The target is a bacterial toxin, and the binder is a nanobody (VHH). The site is mostly helical and extends onto a short strand near the toxin's N-terminus.

Target sequence: MKKYVLTISEQATHDLEDIWLYIANDSPQVADKFLDFILEQCQLICSAPEIGRIRDELLPGIRSFPIKRYIVYYRVTAQSIEIIRILSGYRDIDSIF

Starting nanobody: QVQLQESGGGLVQPGGSLRLSCAASGFTFSSSMMYWVRQAPEKGLEWVSVITKDGNNKYYADSVKGRFTVSRDNAKNTLYLQMNSLKPEDAAQYYCAKGMPFYPKLQNAVRGQGTQVTVSS

The two are predicted to dock like this:
Amino acid sequence: MKKYVLTISEQATHDLEDIWLYIANDSPQVADKFLDFILEQCQLICSAPEIGRIRDELLPGIRSFPIKRYIVYYRVTAQSIEIIRILSGYRDIDSIF
Amino acid sequence: QVQLQESGGGLVQPGGSLRLSCAASGFTFSSSMMYWVRQAPEKGLEWVSVITKDGNNKYYADSVKGRFTVSRDNAKNTLYLQMNSLKPEDAAQYYCAKGMPFYPKLQNAVRGQGTQVTVSS
């Protein structure tokens, strides 16, 4: 199977900081473990990029994949999976894209 | 270009105090969460403290809670770490950082060259 390099955009890094902060109010250790889980799931996307739902209505070439209450939005390029955003599944995302 | 310059390290006896400073330039400091991390010889990076962009929320590793205080001055683009009641296990190279420095796979982290803290009796 073709393997893609995982890249995480500046904005997705900010999203991860927000997620960490939200959980770390209760426990920084739990927040660390959850971020590890998110990043592990992003690596799984690299192994099978087609598992994400096509979301061309938001932005051409974008896909989404749910991770617990969050949704990872990513783009597939020739050799990489670019994580664009990681947002709560409860957010209205139309204005974001 | 993002630049972070730590200072204020040195040699202290157990129970002593030090105040670390970090001068930031090349980015909008007031819009960034900031981190203190440390590294002892032959050990990985350990996060020490996190402070939100406005300075209203502060987080500490269990090993330093109650002894260390993080703060920031957004007008001066400066991050601080007040270290009290220092222990030998606090001896390390201390770095200020942005961009989640304890997750190297993110590749967005930036940290300075660090300042050495040595605690010995």
């Amino acid at each position: 199977m073709k393997k893609y390099v995982l890249t995480i955009s500046e904005q997705a890094t900010h999203d991860l900081e927000d997620i960490w902060l939200y959980i770390a109010n209760d426990s920084p250790q739990v927040a660390d473990k959850f971020l590890d889980f998110i990043l592990e799931q992003c690596q799984l996307i690299c192994s099978a990029p087609e598992i994400g739902r096509i979301r061309d209505e938001l932005l051409p070439g974008i896909r989404s994949f749910p991770i617990k209450r969050y949704i990872v939005y990513y783009r597939v390029t020739a050799q990489s999976i670019e994580i664009i955003r990681i947002l709560s599944g409860y957010r209205d995302i139309d204005s974001i894209f | 270009q993002v630049q972070l310059q730590e200072s204020g390290g040195g040699l202290v006896q157990p129970g002593g105090s030090l105040r670390l400073s970090c001068a930031a330039s090349g980015f909008t400091f007031s819009s960034s969460m900031m981190y203190w991390v440390r590294q002892a010889p032959e050990k990985g990076l350990e996060w020490v403290s996190v402070i939100t962009k406005d300075g209203n929320n502060k987080y500490y590793a269990d090993s330093v809670k109650g002894r260390f205080t993080v703060s920031r001055d957004n007008a001066k683009n400066t991050l601080y770490l007040q270290m009290n009641s220092l222990k030998p296990e606090d001896a390390a190279q201390y770095y200020c950082a942005k961009g989640m420095p304890f997750y190297p796979k993110l590749q967005n982290a930036v940290r300075g060259q660090g300042t050495q803290v040595t605690v010995s009796s």

Residues are numbered sequentially along each chain, not by an antibody scheme. The toxin's strand runs from Leu6 to Ile8. Its helices present a hydrophobic surface, including Leu16, Trp20, Leu21, Ala24, Pro28, Leu35 and Leu39, alongside polar Thr13 and Asn25 and acidic Glu10, Glu17, Asp32 and Asp36.

Nothing here is measured in a laboratory: the structures are predicted, and each effect is judged by computation. Every trial alters the working design, meaning the best variant so far, which at first is the starting nanobody.

The first trial puts proline in place of Asn108 in CDR3, and the calculation disfavors it. Asparagine hydrogen-bonds to the toxin's Thr13 and to the backbone of its Ile8. Proline has no polar side chain to do this and also restricts the loop's backbone. Either could matter, but the model cannot place the variant reliably.

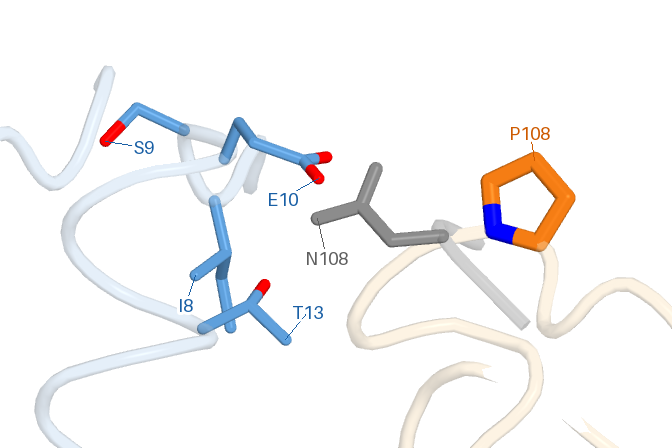
Proline in place of Asn108, overlaid on the earlier pose near toxin Ile8, Glu10 and Thr13, with the old side chain gray, the new one orange and target residues blue. Dashes in these pictures mark polar contacts in a single prediction; some don't hold up in repeat predictions, and the text doesn't count them.

With isoleucine in place of Pro101 and phenylalanine in place of Lys105, the nanobody underperforms in silico. Neither original CDR3 residue has a steady contact with the toxin, and the variant's pose is uncertain, so contacts do not explain the result. An altered loop shape is one possibility.

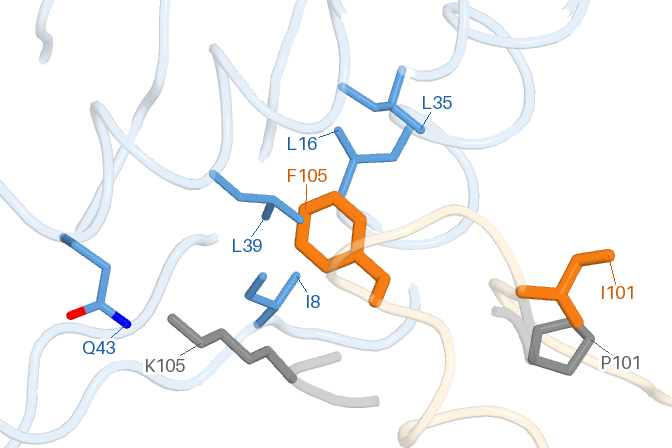
Isoleucine in place of Pro101 and phenylalanine in place of Lys105, overlaid on the earlier pose near toxin Leu16, Leu35 and Leu39.

Alanine in place of Gly99, also in CDR3, is predicted to bind more weakly. The glycine only grazes the toxin's Thr13 and Glu17, and no dependable complex emerges for the alanine variant. There may be little room for a methyl group, or the loop may need a conformation that glycine adopts more easily.

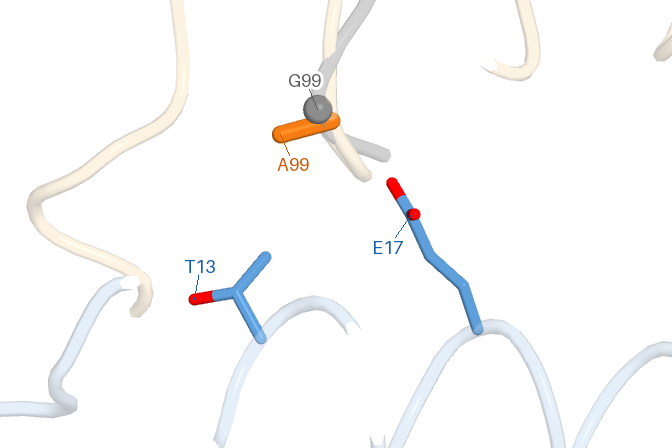
Alanine in place of Gly99, beside toxin Thr13 and Glu17.

The next trial combines leucine in place of Tyr59 in CDR2 with lysine in place of Tyr103 in CDR3, and it is strongly favored by the calculation. Tyr59 lies against the toxin's Leu21, Ala24 and Asn25 and hydrogen-bonds to that asparagine. Leucine gives up the bond and settles on the more hydrophobic group of Trp20, Leu21 and Ala24.

At binder position 103, lysine keeps tyrosine's hydrogen bond to the backbone of toxin Asp32 and its contact with Leu35, while trading contact with Leu39 for a salt bridge to Asp36. A hydrocarbon stem with a charged tip plausibly suits this boundary between leucines and acids. This trial alone cannot divide the credit, and both changes enter the working design.

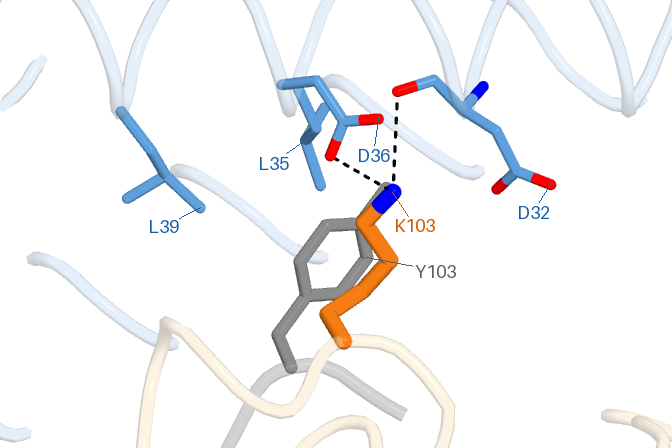
Lysine in place of Tyr103, with toxin Asp32, Leu35, Asp36 and Leu39.

Threonine in place of Met100 in CDR3 makes the design far less likely to bind, by the model. Methionine's long, flexible side chain rests against the toxin's Glu17, Trp20 and Leu35, in the middle of the site. Short, branched threonine probably cannot fill that space, though its own position is too uncertain to inspect.

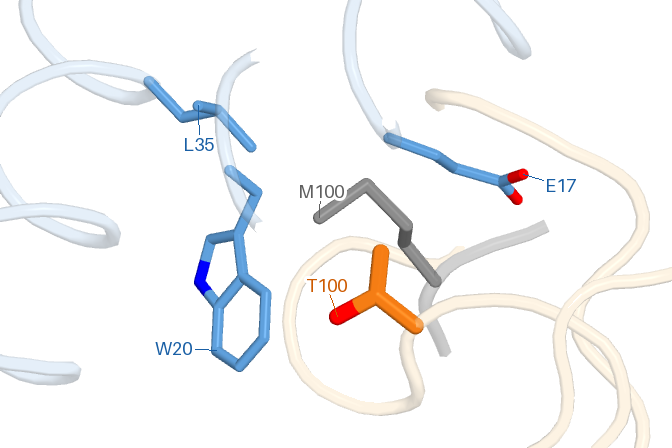
Threonine in place of Met100, with toxin Glu17, Trp20 and Leu35.

A variant with tryptophan in place of Leu59 underperforms the working design in silico. The indole retains leucine's contacts with toxin Trp20, Leu21 and Ala24, reaches Pro28 and hydrogen-bonds to the Ala24 backbone. Although some contacts also appear elsewhere, the binder's Trp47 and Phe102 come away from toxin Trp20, and its Tyr35 stops packing against Glu17. The bulky ring may gain its local fit at the expense of its neighbors.

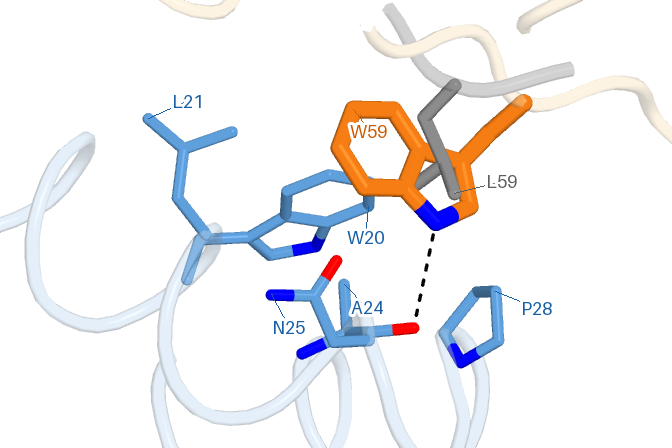
Tryptophan in place of Leu59, among toxin Trp20, Leu21, Ala24 and Pro28.

Alanine in place of Thr52 in CDR2 leaves the prediction essentially unchanged. Either side chain merely brushes toxin Leu21, which the binder's Asn57 also contacts in the variant. The threonine hydroxyl appears to contribute little, but with no gain from removing it, Thr52 stays.

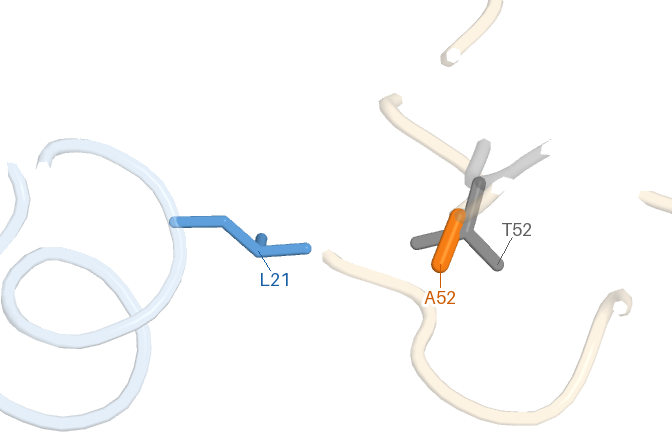
Alanine in place of Thr52, next to toxin Leu21.

Asparagine in place of Tyr35 in CDR1, together with arginine in place of Leu59, is heavily disfavored by the calculation. The binder's Tyr35 both packs against and hydrogen-bonds to toxin Glu17, while its Leu59 covers toxin Trp20, Leu21 and Ala24. Asparagine may be too short to reach the glutamate, and arginine brings charge to a nonpolar patch. The model finds no convincing arrangement, and either change could be responsible.

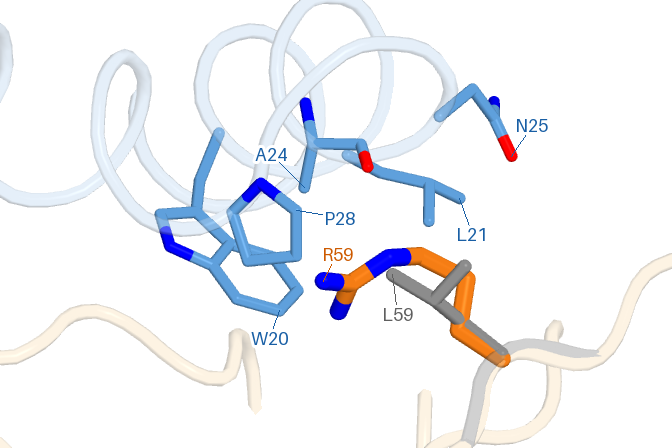
Arginine in place of Leu59, overlaid on the earlier pose near toxin Trp20, Leu21 and Ala24.

With asparagine in place of Met33 in CDR1, the design is predicted to bind about as well as before. Methionine's packing against toxin Glu17 and Leu21 gives way to a hydrogen bond with Glu17. Among other shifts, binder Val50 gains toxin Leu21, binder Leu59 exchanges Trp20 for Asn25, and binder Asn108 loses its bond to the Ile8 backbone. Gains and losses seem to cancel, and the working design keeps methionine.

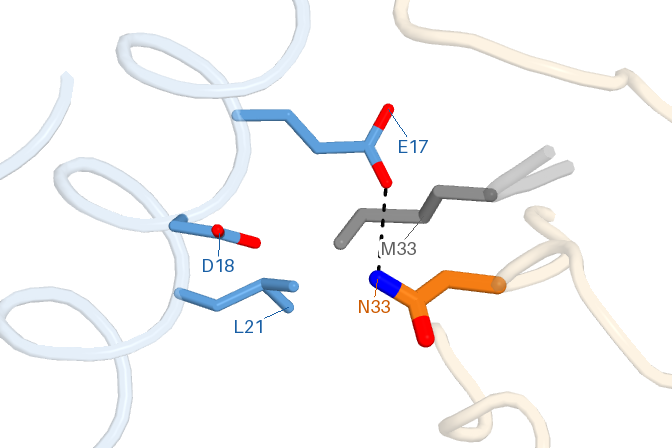
Asparagine in place of Met33, with toxin Glu17, Asp18 and Leu21.

Isoleucine in place of Leu59 performs on a par with the working design in silico. It covers the same toxin residues, Trp20, Leu21 and Ala24, which suggests that this patch accepts either shape of medium aliphatic side chain. New hydrogen bonds from binder Asn57 and Asp62 to toxin Asn25 and Gln29, respectively, bring no net advantage, and leucine is retained.

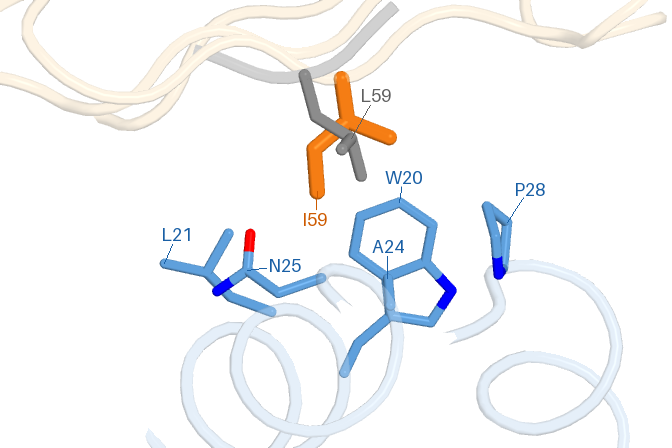
Isoleucine in place of Leu59, among toxin Trp20, Leu21, Ala24 and Asn25.

Serine in place of Leu106 in CDR3 weakens predicted binding. Leucine touches toxin Leu39, whereas the small, polar serine finds no lasting partner. The binder gains hydrogen bonds elsewhere, from its Gly99 backbone to toxin Glu17 and from its Gln107 to the toxin's Leu6 backbone, but these apparently do not repay the lost hydrophobic contact.

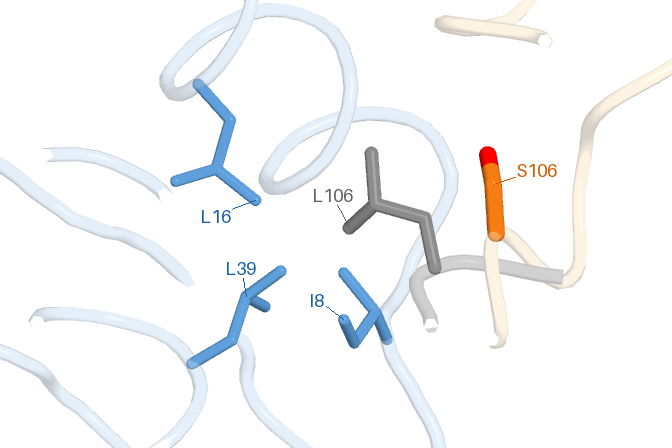
Serine in place of Leu106, with toxin Ile8, Leu16 and Leu39.

Valine in place of Leu106 outperforms the working design in silico. It preserves the contact with toxin Leu39 and adds one with Thr13. Taken with the serine result, this suggests that the position needs a nonpolar side chain and that a compact, branched one fits better than leucine. Val106 is carried forward.

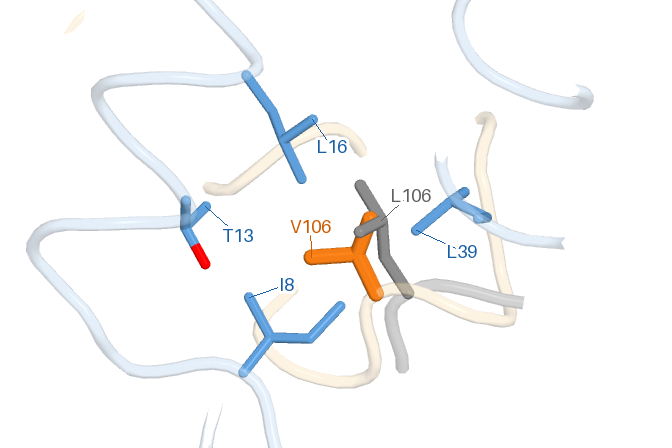
Valine in place of Leu106, with toxin Ile8, Thr13, Leu16 and Leu39.

Pairing lysine in place of Met33 with methionine in place of Asn108 gives a design predicted to bind much more weakly. Lysine stays against toxin Leu21 but leaves Glu17 and forms a salt bridge with Asp18. Methionine loses asparagine's hydrogen bonds to toxin Thr13 and the Ile8 backbone and makes no stable contact of its own. The binder's Val50 and Leu59 also slip off toxin Trp20. The damage at position 108 agrees with the proline trial, although the lysine may share the blame.

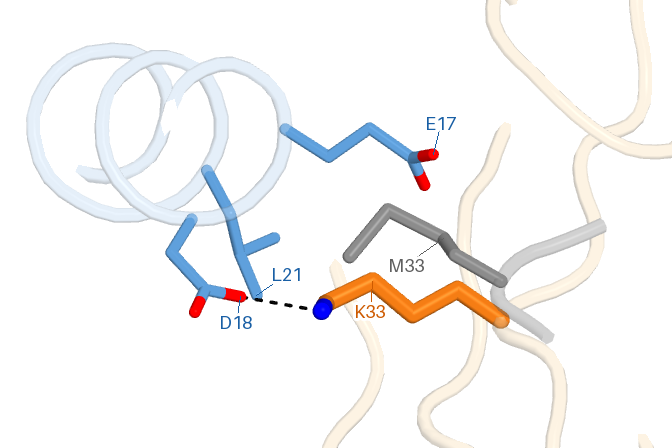
Lysine in place of Met33, with toxin Glu17, Asp18 and Leu21.

Histidine in place of Tyr35 and arginine in place of Phe102, made together, leave the nanobody far less likely to bind, by the model. Histidine touches toxin Trp20 but lacks tyrosine's hydrogen bond and packing with Glu17. In CDR3, arginine exchanges phenylalanine's contact with toxin Trp20 for a salt bridge to Asp32, and binder Leu59 loses Trp20 as well. The changes cannot be separated, but again a new ion pair seems a poor substitute for contacts at the center of the site.

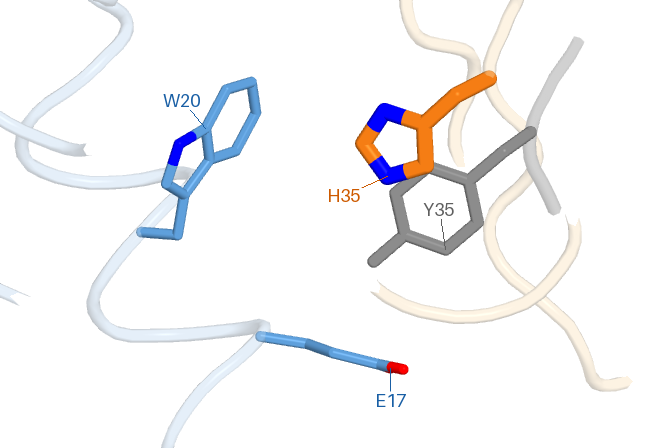
Histidine in place of Tyr35, beside toxin Glu17 and Trp20.

Tyrosine in place of Lys103 restores the starting residue and is disfavored by the calculation. Both side chains touch toxin Leu35, and both residues hydrogen-bond to the Asp32 backbone. Tyrosine adds packing and a further hydrogen bond at Asp32, but it cannot reproduce lysine's salt bridges to Asp32 and Asp36. This trial isolates a benefit of Lys103, most plausibly its positive charge.

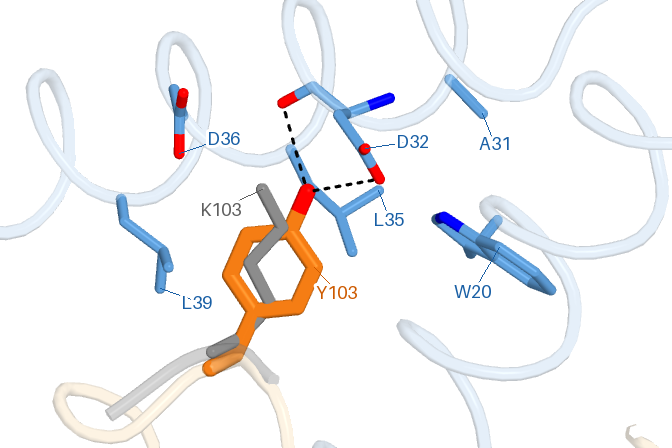
Tyrosine in place of Lys103, with toxin Asp32, Leu35, Asp36 and Leu39.

Asparagine in place of Met33, now tried in the design carrying Val106, is predicted to bind more tightly. As before, a hydrogen bond to toxin Glu17 replaces packing against Glu17 and Leu21. Binder Val50 picks up Leu21, while both it and Leu59 release toxin Trp20. This time the binder's Asn108 keeps its bond to the toxin's Ile8 backbone, which may explain why a change that is neutral alongside Leu106 helps alongside valine. Asn33 joins the working design.

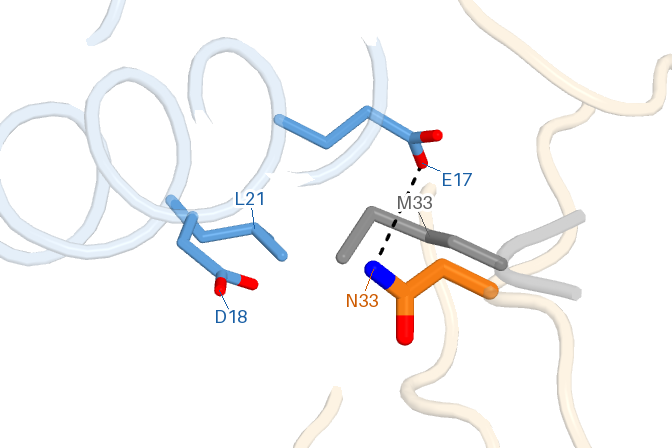
Asparagine in place of Met33, beside toxin Glu17, Asp18 and Leu21.

Glutamate in place of Lys103 underperforms by a wide margin in silico. Lysine lies against toxin Asp32, bonds to its backbone and pairs with Asp36. The glutamate variant yields no trustworthy pose, but repulsion by those aspartates is a likely cause. It would fit the order seen at this position, with positive ahead of neutral and negative well behind. Lysine stays.

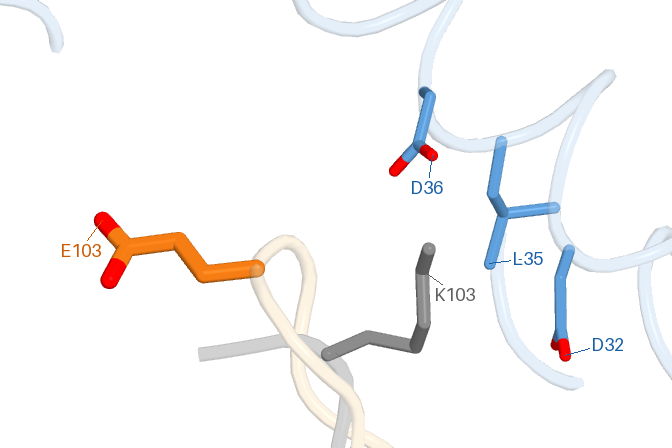
Glutamate in place of Lys103, with toxin Asp32, Leu35 and Asp36.

The best design of the series has asparagine in place of Met33, leucine in place of Tyr59, lysine in place of Tyr103 and valine in place of Leu106. The calculation greatly favors it over the starting nanobody and models its interface with confidence.

Final nanobody: QVQLQESGGGLVQPGGSLRLSCAASGFTFSSSNMYWVRQAPEKGLEWVSVITKDGNNKLYADSVKGRFTVSRDNAKNTLYLQMNSLKPEDAAQYYCAKGMPFKPKVQNAVRGQGTQVTVSS

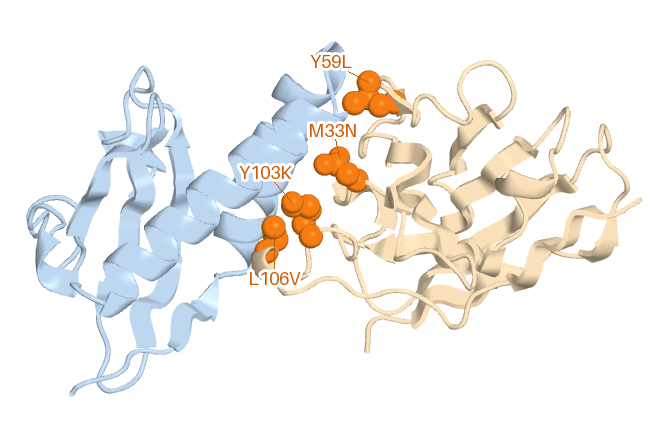
The whole final complex, with the toxin pale blue, the nanobody pale orange and the side chains that differ from the start as orange spheres.

The predictions favor a binder that covers the toxin's hydrophobic center with well-fitted nonpolar side chains. The binder's long Met100 spans toxin Leu16, Glu17, Trp20 and Leu35, and its aromatic Phe102 and framework Trp47 also meet Trp20. Binder position 59, by toxin Ala24, does well with leucine or isoleucine and less well with tryptophan. Position 106, which ends up against toxin Thr13 and Leu16, prefers valine to leucine and leucine to serine.

Around that center, the predictions favor specific polar partners. The binder's Tyr35 and Asn33 hydrogen-bond to toxin Glu17, though the asparagine's advantage appears only alongside Val106. Its Gln107 and Asn108 bond to the backbone of the toxin's strand, with Asn108 also holding Thr13. Its Lys103 pairs with toxin Asp36, and its Lys98, which no trial varies, pairs with Glu10.

By the same calculations, a design should avoid negative charge at binder position 103, short polar side chains at 100 or 106, and combinations that give up the hydrogen bonds of Tyr35 or Asn108, even when a salt bridge forms elsewhere. Gly99 and the pair Pro101 and Lys105 are also best preserved, since replacing them is disfavored despite their scant contact with the toxin in the starting design.